Side-chain changes in an antibody Fv directed at a MoaD/ThiS family protein

The target, a MoaD/ThiS family protein from Candidatus Methanosuratincola: MGTVCVRLFADLRERAGRDRAILEFSDRPSIKEVLEKVLVEIPSLEGAVFKNGKFDESYKVMSGKELVPPADFGKKLSDGTVAILPPVSGG

The starting antibody Fv: VH: EVQLQQSGPELVKPGASVKMSCKASGYDFISHTMHWVKQKPGQGLEWIGFILPFLGLTKYNEKFKGKATLTSDKSSSTAYMELSSLTSKDSAVYYCARYDPDLIALDYWGQGTTLTVSS VL: DVLMTQTPLSLPVSLGDQASISCRSSQSLSENDYNLPLEWYLQKPGQSPKLLIYKASNRASGVPDRFSGSGSGTDFTLKISRVEAEDLGVYYCFQDYYSPYTFGGGTKLEIK

Backbone model:
């Protein structure tokens, strides 16, 4: 599937000036590939959720409704929606 | 303290290629994208693309795909732009410029490299 | 491509005048009003461009307070309250929200 919707929340939405990025891929991407393309599409995320192009693992990544641990970032997506969530909620 | 030192002027013939450099100092080279901008004599500015040096990630203005190739060398803190299949339309001053993601702006610029393509 | 239209193309002034430069984008530059990715650059004769204003209204380090930026949506303005000789040159607006990133055509600030 070619299209992945990446949702941005809180400070990331403000920094990016948008609440989502729509990314196109030729093949089914991994989370790692999605995150790299998000940074290329929205360079202002460097220094926030990325440091030196590397994803800050204190942020949470959801694929559909499932939390994706960093160890699984190499696995191919099963859902066309990805969310990047801030490290703390709810207190 | 941030400085971007570009390579010297180039005089080349049509059909050739040229590779110009932009050496960065005074900051952590891999932490910022490096942008390239074209300015024809007496004319405005045109964005070419950028490179993020840590992973070699690039983005190009579609107009310059196939014309420009952006690379970098982390060990020398140097960004490069190669221009291929040169014509007189490529004669211009080319700038490198550092992107600051907190400012969302190009905060430091090199001095420019003048390219003259002449038969 | 987002077209950035600057007016005027040439702005003759006397020293001490106020100056106002307009930049209009063909599309809104953000879905919200935070961190607007619109900058102003000044290129003095024989020099590289230099950042004046970022995020539409913030002065870069070392830029005098006689410079101010404003605007949102598609309409942006750079104002100089009292033009000095060092302010002469070509002013460019720039958007880095939609790829390809685009500059305005430039406004030359020059003495009458």
């Amino acid at each position: 599937m070619g299209t992945v919707c990446v949702r941005l929340f809180a400070d990331l939405r403000e920094r990016a000036g948008r609440d989502r990025a729509i990314l196109e891929f030729s093949d089914r991407p991994s989370i790692k590939e999605v995150l790299e393309k998000v940074l290329v599409e929205i360079p202002s995320l460097e220094g926030a959720v990325f440091k030196n192009g590397k994803f800050d693992e204190s942020y949470k990544v959801m694929s559909g409704k499932e939390l994706v641990p960093p160890a699984d970032f190499g696995k191919k997506l099963s859902d066309g929606t990805v969310a990047i969530l801030p490290p703390v909620s709810g207190g | 303290e941030v400085q971007l030192q570009q390579s010297g002027p180039e005089l080349v013939k049509p059909g050739a290629s040229v590779k110009m450099s932009c050496k960065a100092s005074g900051y952590d080279f891999i932490s910022h994208t490096m942008h390239w901008v074209k300015q024809k004599p007496g004319q405005g500015l045109e964005w070419i693309g950028f490179i993020l040096p840590f992973l070699g990630l690039t983005k190009y203005n579609e107009k310059f795909k196939g014309k420009a190739t952006l690379t970098s060398d982390k060990s020398s803190s140097t960004a490069y732009m190669e221009l291929s299949s040169l014509t007189s339309k490529d004669s211009a001053v080319y700038y490198c410029a550092r992107y600051d993601p907190d400012l969302i702006a190009l905060d430091y610029w090199g001095q420019g490299t003048t390219l003259t393509v002449s038969s | 491509d987002v077209l950035m239209t600057q007016t005027p193309l040439s702005l003759p002034v006397s020293l001490g005048d106020q100056a106002s430069i307009s930049c209009r984008s063909s599309q809104s530059l953000s879905e919200n009003d935070y961190n607007l990715p619109l900058e102003w650059y000044l290129q003095k004769p024989g020099q590289s461009p230099k950042l004046l204003i970022y995020k539409a209204s913030n002065r870069a380090s070392g830029v005098p307070d006689r410079f101010s930026g404003s605007g949102s949506g598609t309409d942006f303005t750079l104002k100089i309250s009292r033009v000095e000789a060092e302010d002469l040159g070509v002013y460019y607006c720039f958007q880095d929200y939609y790829s390809p990133y685009t500059f305005g055509g430039g406004t030359k600030l020059e003495i009458k």

Residues are numbered sequentially along each chain. The site has two parts. The heavy chain mainly covers the target's helical residues from E36 to S44, including hydrophobic L39, V40 and P43, and the loop beyond. The light chain meets target R13 to D19, where a helix runs into a loop. All structures and changes in binding described here are computed, not measured. Each mutant is built on, and compared with, the best design so far, called the incumbent.

1. Heavy-chain F54D replaces a CDR-H2 ring that rests on target N52. The modelled interaction gets much weaker, and no reliable pose emerges. A short, charged side chain probably cannot supply the ring's nonpolar surface.

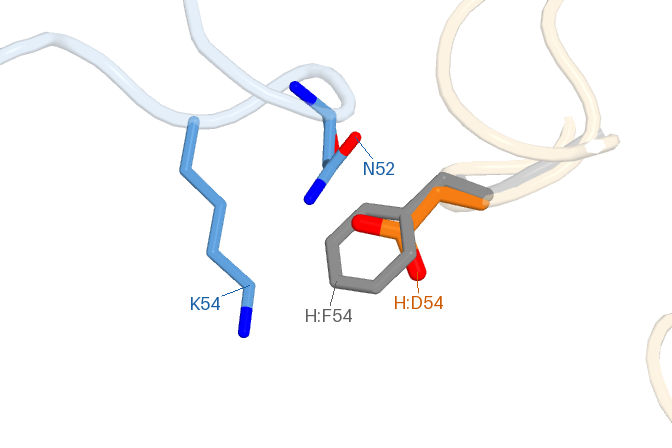
Heavy-chain F54D beside target N52 and K54, with the old side chain gray, the new one orange and target residues blue. In every panel, a dashed line is a polar contact in that particular model; the text follows the consensus of the predictions, so the two can differ.

2. Light-chain E31Q alters a CDR-L1 residue that hydrogen-bonds to the backbone of target G17 and D19 and lies against R18, despite sharing D19's charge. Predicted binding is reduced. The glutamine only grazes G17 and R18, and light-chain S30 and N32 lose G17. The acid's help in anchoring the loop apparently outweighs any repulsion.

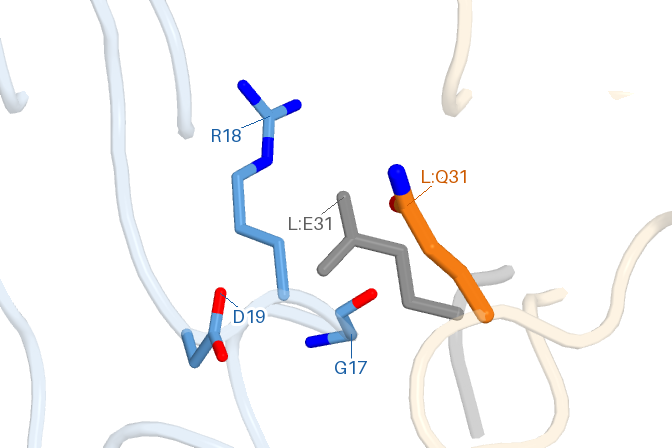
Light-chain E31Q with target G17, R18 and D19.

3. Heavy-chain L57Y changes a CDR-H2 leucine lying against target V40. This mutant is predicted to bind far worse. Its pose is uncertain, but the ring may be too bulky to sit beside the helix.

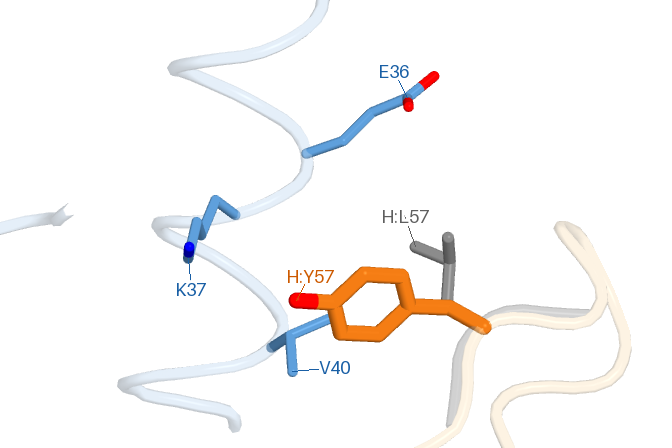
Heavy-chain L57Y, laid onto the incumbent's pose, near target E36, K37 and V40.

4. Heavy-chain L52I reshapes a CDR-H2 side chain that touches target L39. The modelled interaction gets stronger, and the mutant becomes the incumbent. Isoleucine reaches V40 as well as L39, while heavy-chain F54 shifts from target N52 to G53. Branching nearer the backbone seems to suit this hydrophobic patch.

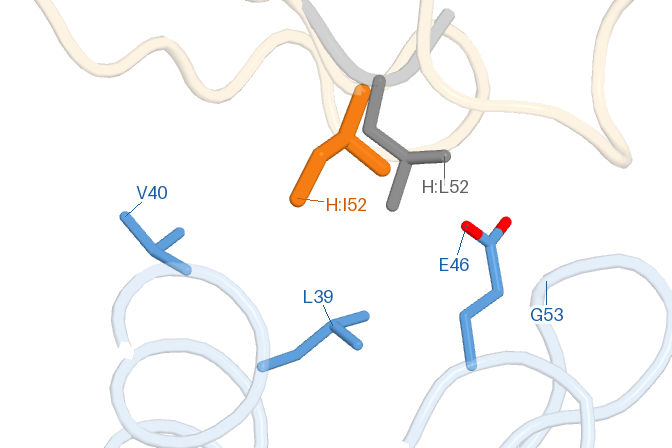
Heavy-chain L52I with target L39, V40, E46 and G53.

5. Heavy-chain F50V + light-chain Y34G removes two rings, the first covering target V40 and P43, the second touching E14. Predicted binding is greatly reduced, with no dependable pose. Lost packing is a likely cause, though neither change can be blamed individually.

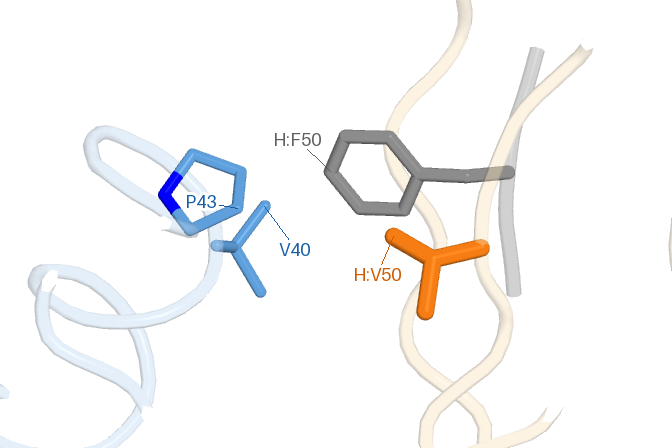
Heavy-chain F50V with target V40 and P43.

6. Heavy-chain L57G + light-chain Y101L changes a leucine now touching target E36 and V40, and a CDR-L3 tyrosine that brushes P43. The pair is predicted to bind worse. Glycine hardly reaches V40 and the new leucine has no lasting target contact, although heavy-chain T33 gains a backbone hydrogen bond to target E46. Either a more flexible CDR-H2 or the missing tyrosine could be responsible.

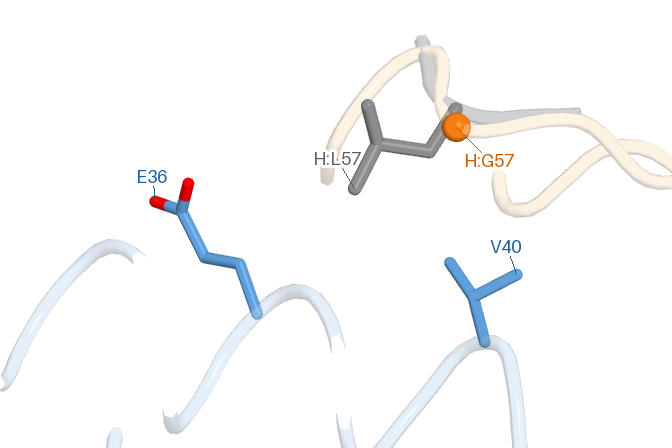
Heavy-chain L57G with target E36 and V40.

7. Heavy-chain P101I replaces a CDR-H3 proline that sits against target S44 and E46 and hydrogen-bonds through its backbone to R15. The modelled interaction becomes far weaker, and the complex cannot be placed with confidence. Proline's compact ring may hold the loop in the shape these contacts need.

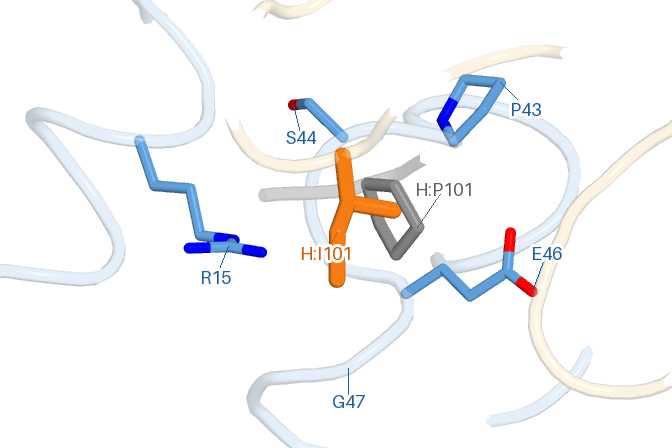
Heavy-chain P101I with target R15, P43, S44, E46 and G47.

8. Heavy-chain K59R exchanges a lysine that lies on target V40 and forms a salt bridge with E41. Predicted binding falls sharply. Yet arginine keeps the bridge, packs against both residues and adds hydrogen bonds to their backbone, so the contacts do not explain the loss.

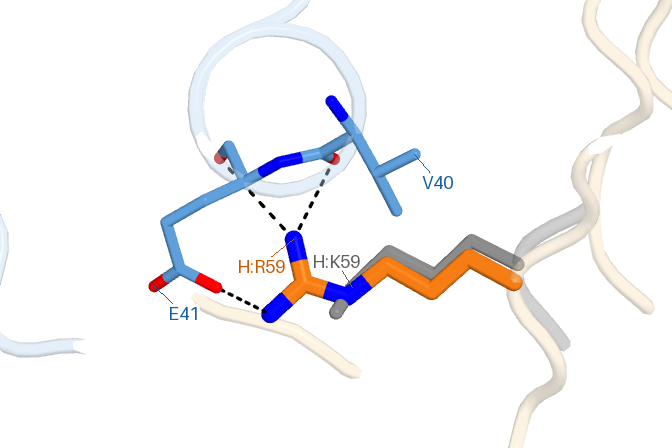
Heavy-chain K59R with target V40 and E41.

9. Light-chain Y34T + N35K alters two CDR-L1 residues: the tyrosine touches target E14, while the asparagine hydrogen-bonds to E14's backbone and contacts R15. The modelled interaction gets weaker. Threonine touches E14 and G17, but lysine finds no stable partner, and light-chain E31 loses its backbone pairing with G17. The lost hydrogen bonds may matter, although the two changes cannot be separated.

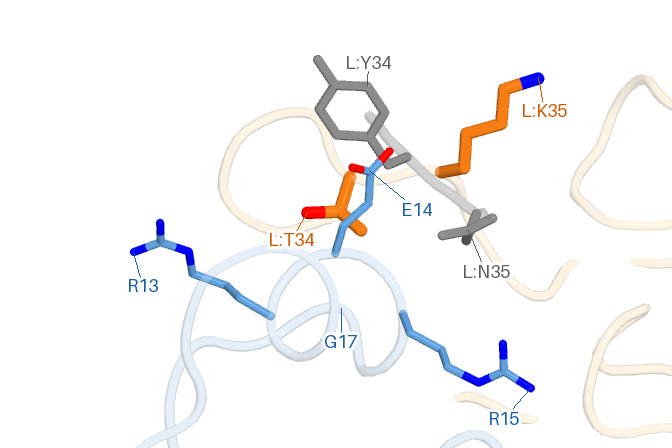
Light-chain Y34T + N35K with target R13, E14, R15 and G17.

10. Light-chain Y97A truncates a CDR-L3 tyrosine that lies across target G17 and R18, hydrogen-bonding to both. The mutant is predicted to bind worse. Alanine scarcely meets R18. Some contacts appear elsewhere, but hydrogen bonds from light-chain E31 to G17 and heavy-chain P101 to R15 disappear, suggesting that the ring steadies the wider interface.

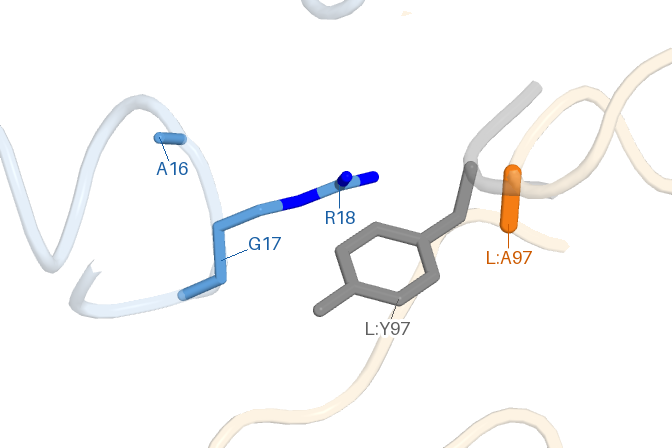
Light-chain Y97A with target A16, G17 and R18.

11. Heavy-chain P101L again replaces the proline contacting target R15, S44 and E46. Predicted binding is much reduced, without a trustworthy pose. Since leucine fares like isoleucine, proline's size or rigidity probably matters more than hydrophobicity.

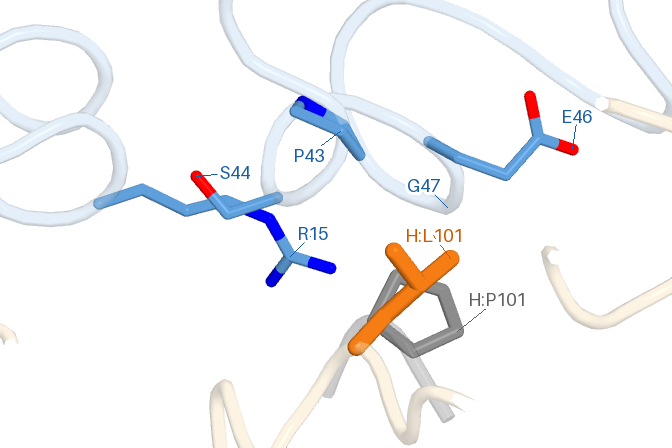
Heavy-chain P101L with target R15, P43, S44, E46 and G47.

12. Heavy-chain L57D puts an acid in place of the leucine touching target E36 and V40. The modelled interaction weakens. Aspartate still meets V40 but lies close to the negative charge of E36, making repulsion a plausible cause. Heavy-chain P101 also loses its hydrogen bond to target R15.

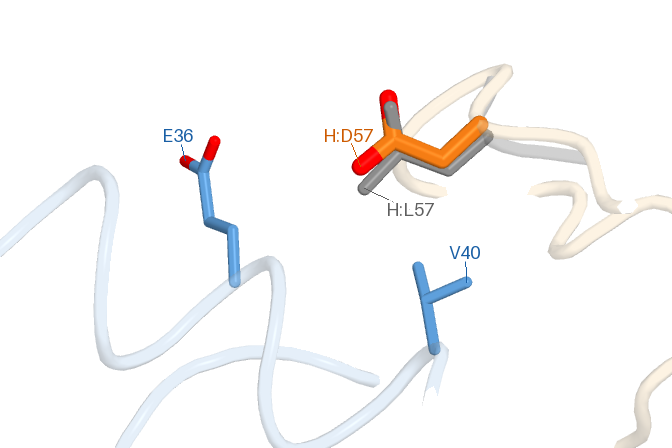
Heavy-chain L57D with target E36 and V40.

13. Heavy-chain L57A shortens the same leucine, beside target E36 and V40, to a methyl group. Predicted binding is improved, and this mutant is the new incumbent. Alanine only brushes V40, while heavy-chain T33 gains a backbone hydrogen bond to target E46. A small, neutral residue may let the heavy chain settle more favorably. The glycine mutant gained that bond too, but had a more flexible backbone and a second change.

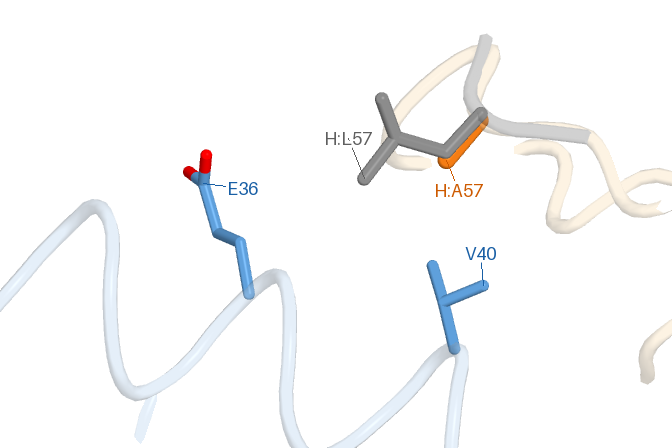
Heavy-chain L57A with target E36 and V40.

14. Heavy-chain I52M substitutes a flexible side chain for the isoleucine on target L39 and V40. Predicted binding is essentially unchanged, so isoleucine stays. Methionine additionally reaches P43, but heavy-chain F54 loses target F50 and light-chain N32 loses G17. The gain and losses may cancel.

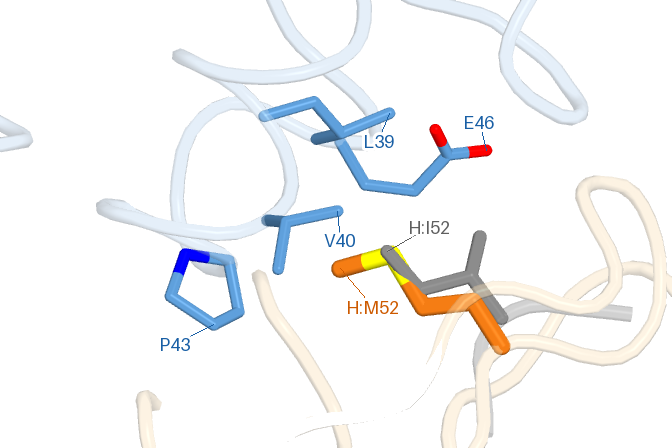
Heavy-chain I52M with target L39, V40, P43 and E46.

15. Light-chain P37H + Y97F changes a CDR-L1 proline with no persistent target contact and the tyrosine on target G17 and R18. The pair is predicted to bind better and becomes the incumbent. Histidine touches target A16 and hydrogen-bonds to the backbone of R15 and A16. Phenylalanine gives up the hydrogen bond to G17 but keeps the packing and the backbone bond to R18. Light-chain Y34 spreads onto R13, G17 and R18, while S30 loses its hydrogen bond to G17 and N32 its contact there. The histidine's bonds could explain the gain, but neither change is tested alone.

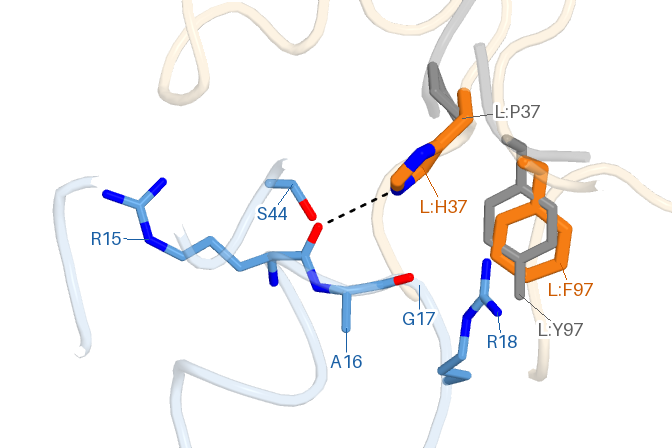
Light-chain P37H + Y97F with target R15, A16, G17, R18 and S44.

16. Heavy-chain I52W + light-chain N35R enlarges both the isoleucine on target L39 and V40 and the asparagine hydrogen-bonded to E14's backbone. The modelled interaction gets much weaker, leaving no credible pose. Tryptophan may crowd the helix, arginine may disrupt the hydrogen bonds, or both.

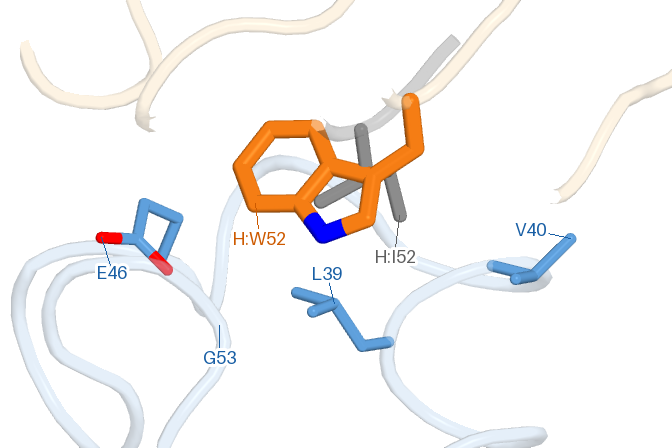
Heavy-chain I52W with target L39, V40, E46 and G53.

17. Heavy-chain Y99F removes the hydroxyl from a CDR-H3 tyrosine that covers target P43 and S44 and hydrogen-bonds to the S44 backbone. Predicted binding stays about level, and the incumbent is retained. Phenylalanine keeps the packing without the hydrogen bond, which therefore seems to contribute little.

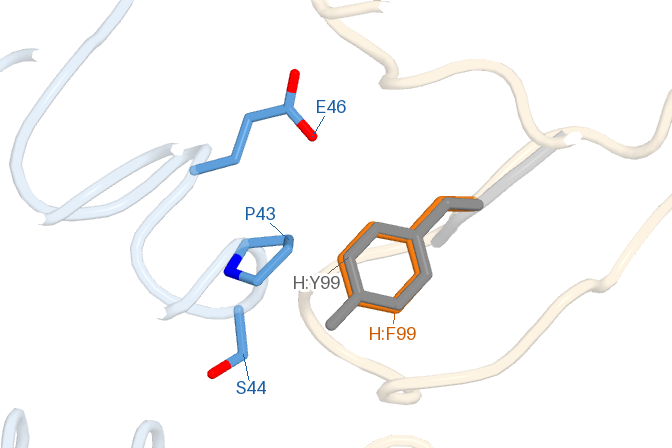
Heavy-chain Y99F with target P43, S44 and E46.

The best design overall is mutant 15, carrying heavy-chain L52I + L57A and light-chain P37H + Y97F. It is predicted to bind far better than the starting Fv, and its interface is modelled with confidence.

Final sequence: VH: EVQLQQSGPELVKPGASVKMSCKASGYDFISHTMHWVKQKPGQGLEWIGFIIPFLGATKYNEKFKGKATLTSDKSSSTAYMELSSLTSKDSAVYYCARYDPDLIALDYWGQGTTLTVSS VL: DVLMTQTPLSLPVSLGDQASISCRSSQSLSENDYNLHLEWYLQKPGQSPKLLIYKASNRASGVPDRFSGSGSGTDFTLKISRVEAEDLGVYYCFQDFYSPYTFGGGTKLEIK

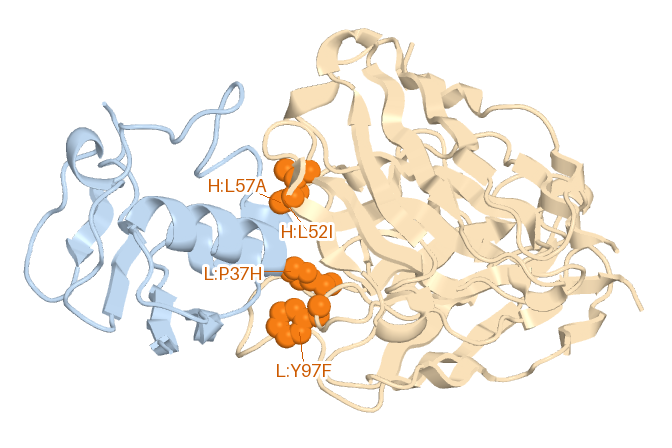
The final complex, with the target pale blue, the binder pale orange and side chains that differ from the start as orange spheres.

On the heavy chain, the predictions favor hydrophobic cover over target L39, V40 and P43: isoleucine or methionine at 52, with the phenylalanines at 50 and 54 retained. They favor alanine at 57, lysine at 59 opposite target E41, proline at 101, and either tyrosine or phenylalanine at 99. Heavy-chain D102 keeps its salt bridge with target R15, though its importance is untested.

On the light chain, they favor hydrogen bonds to the target's backbone from E14 to D19, supplied by E31, N35 and H37, with aromatic rings at 34 and 97. The evidence for 34, 35 and 37 comes only from paired changes.

The predictions argue against aspartate at heavy-chain 54 or 57, tyrosine at 57, arginine at 59 and larger aliphatic residues at 101, and against glutamine at light-chain 31 or alanine at 97.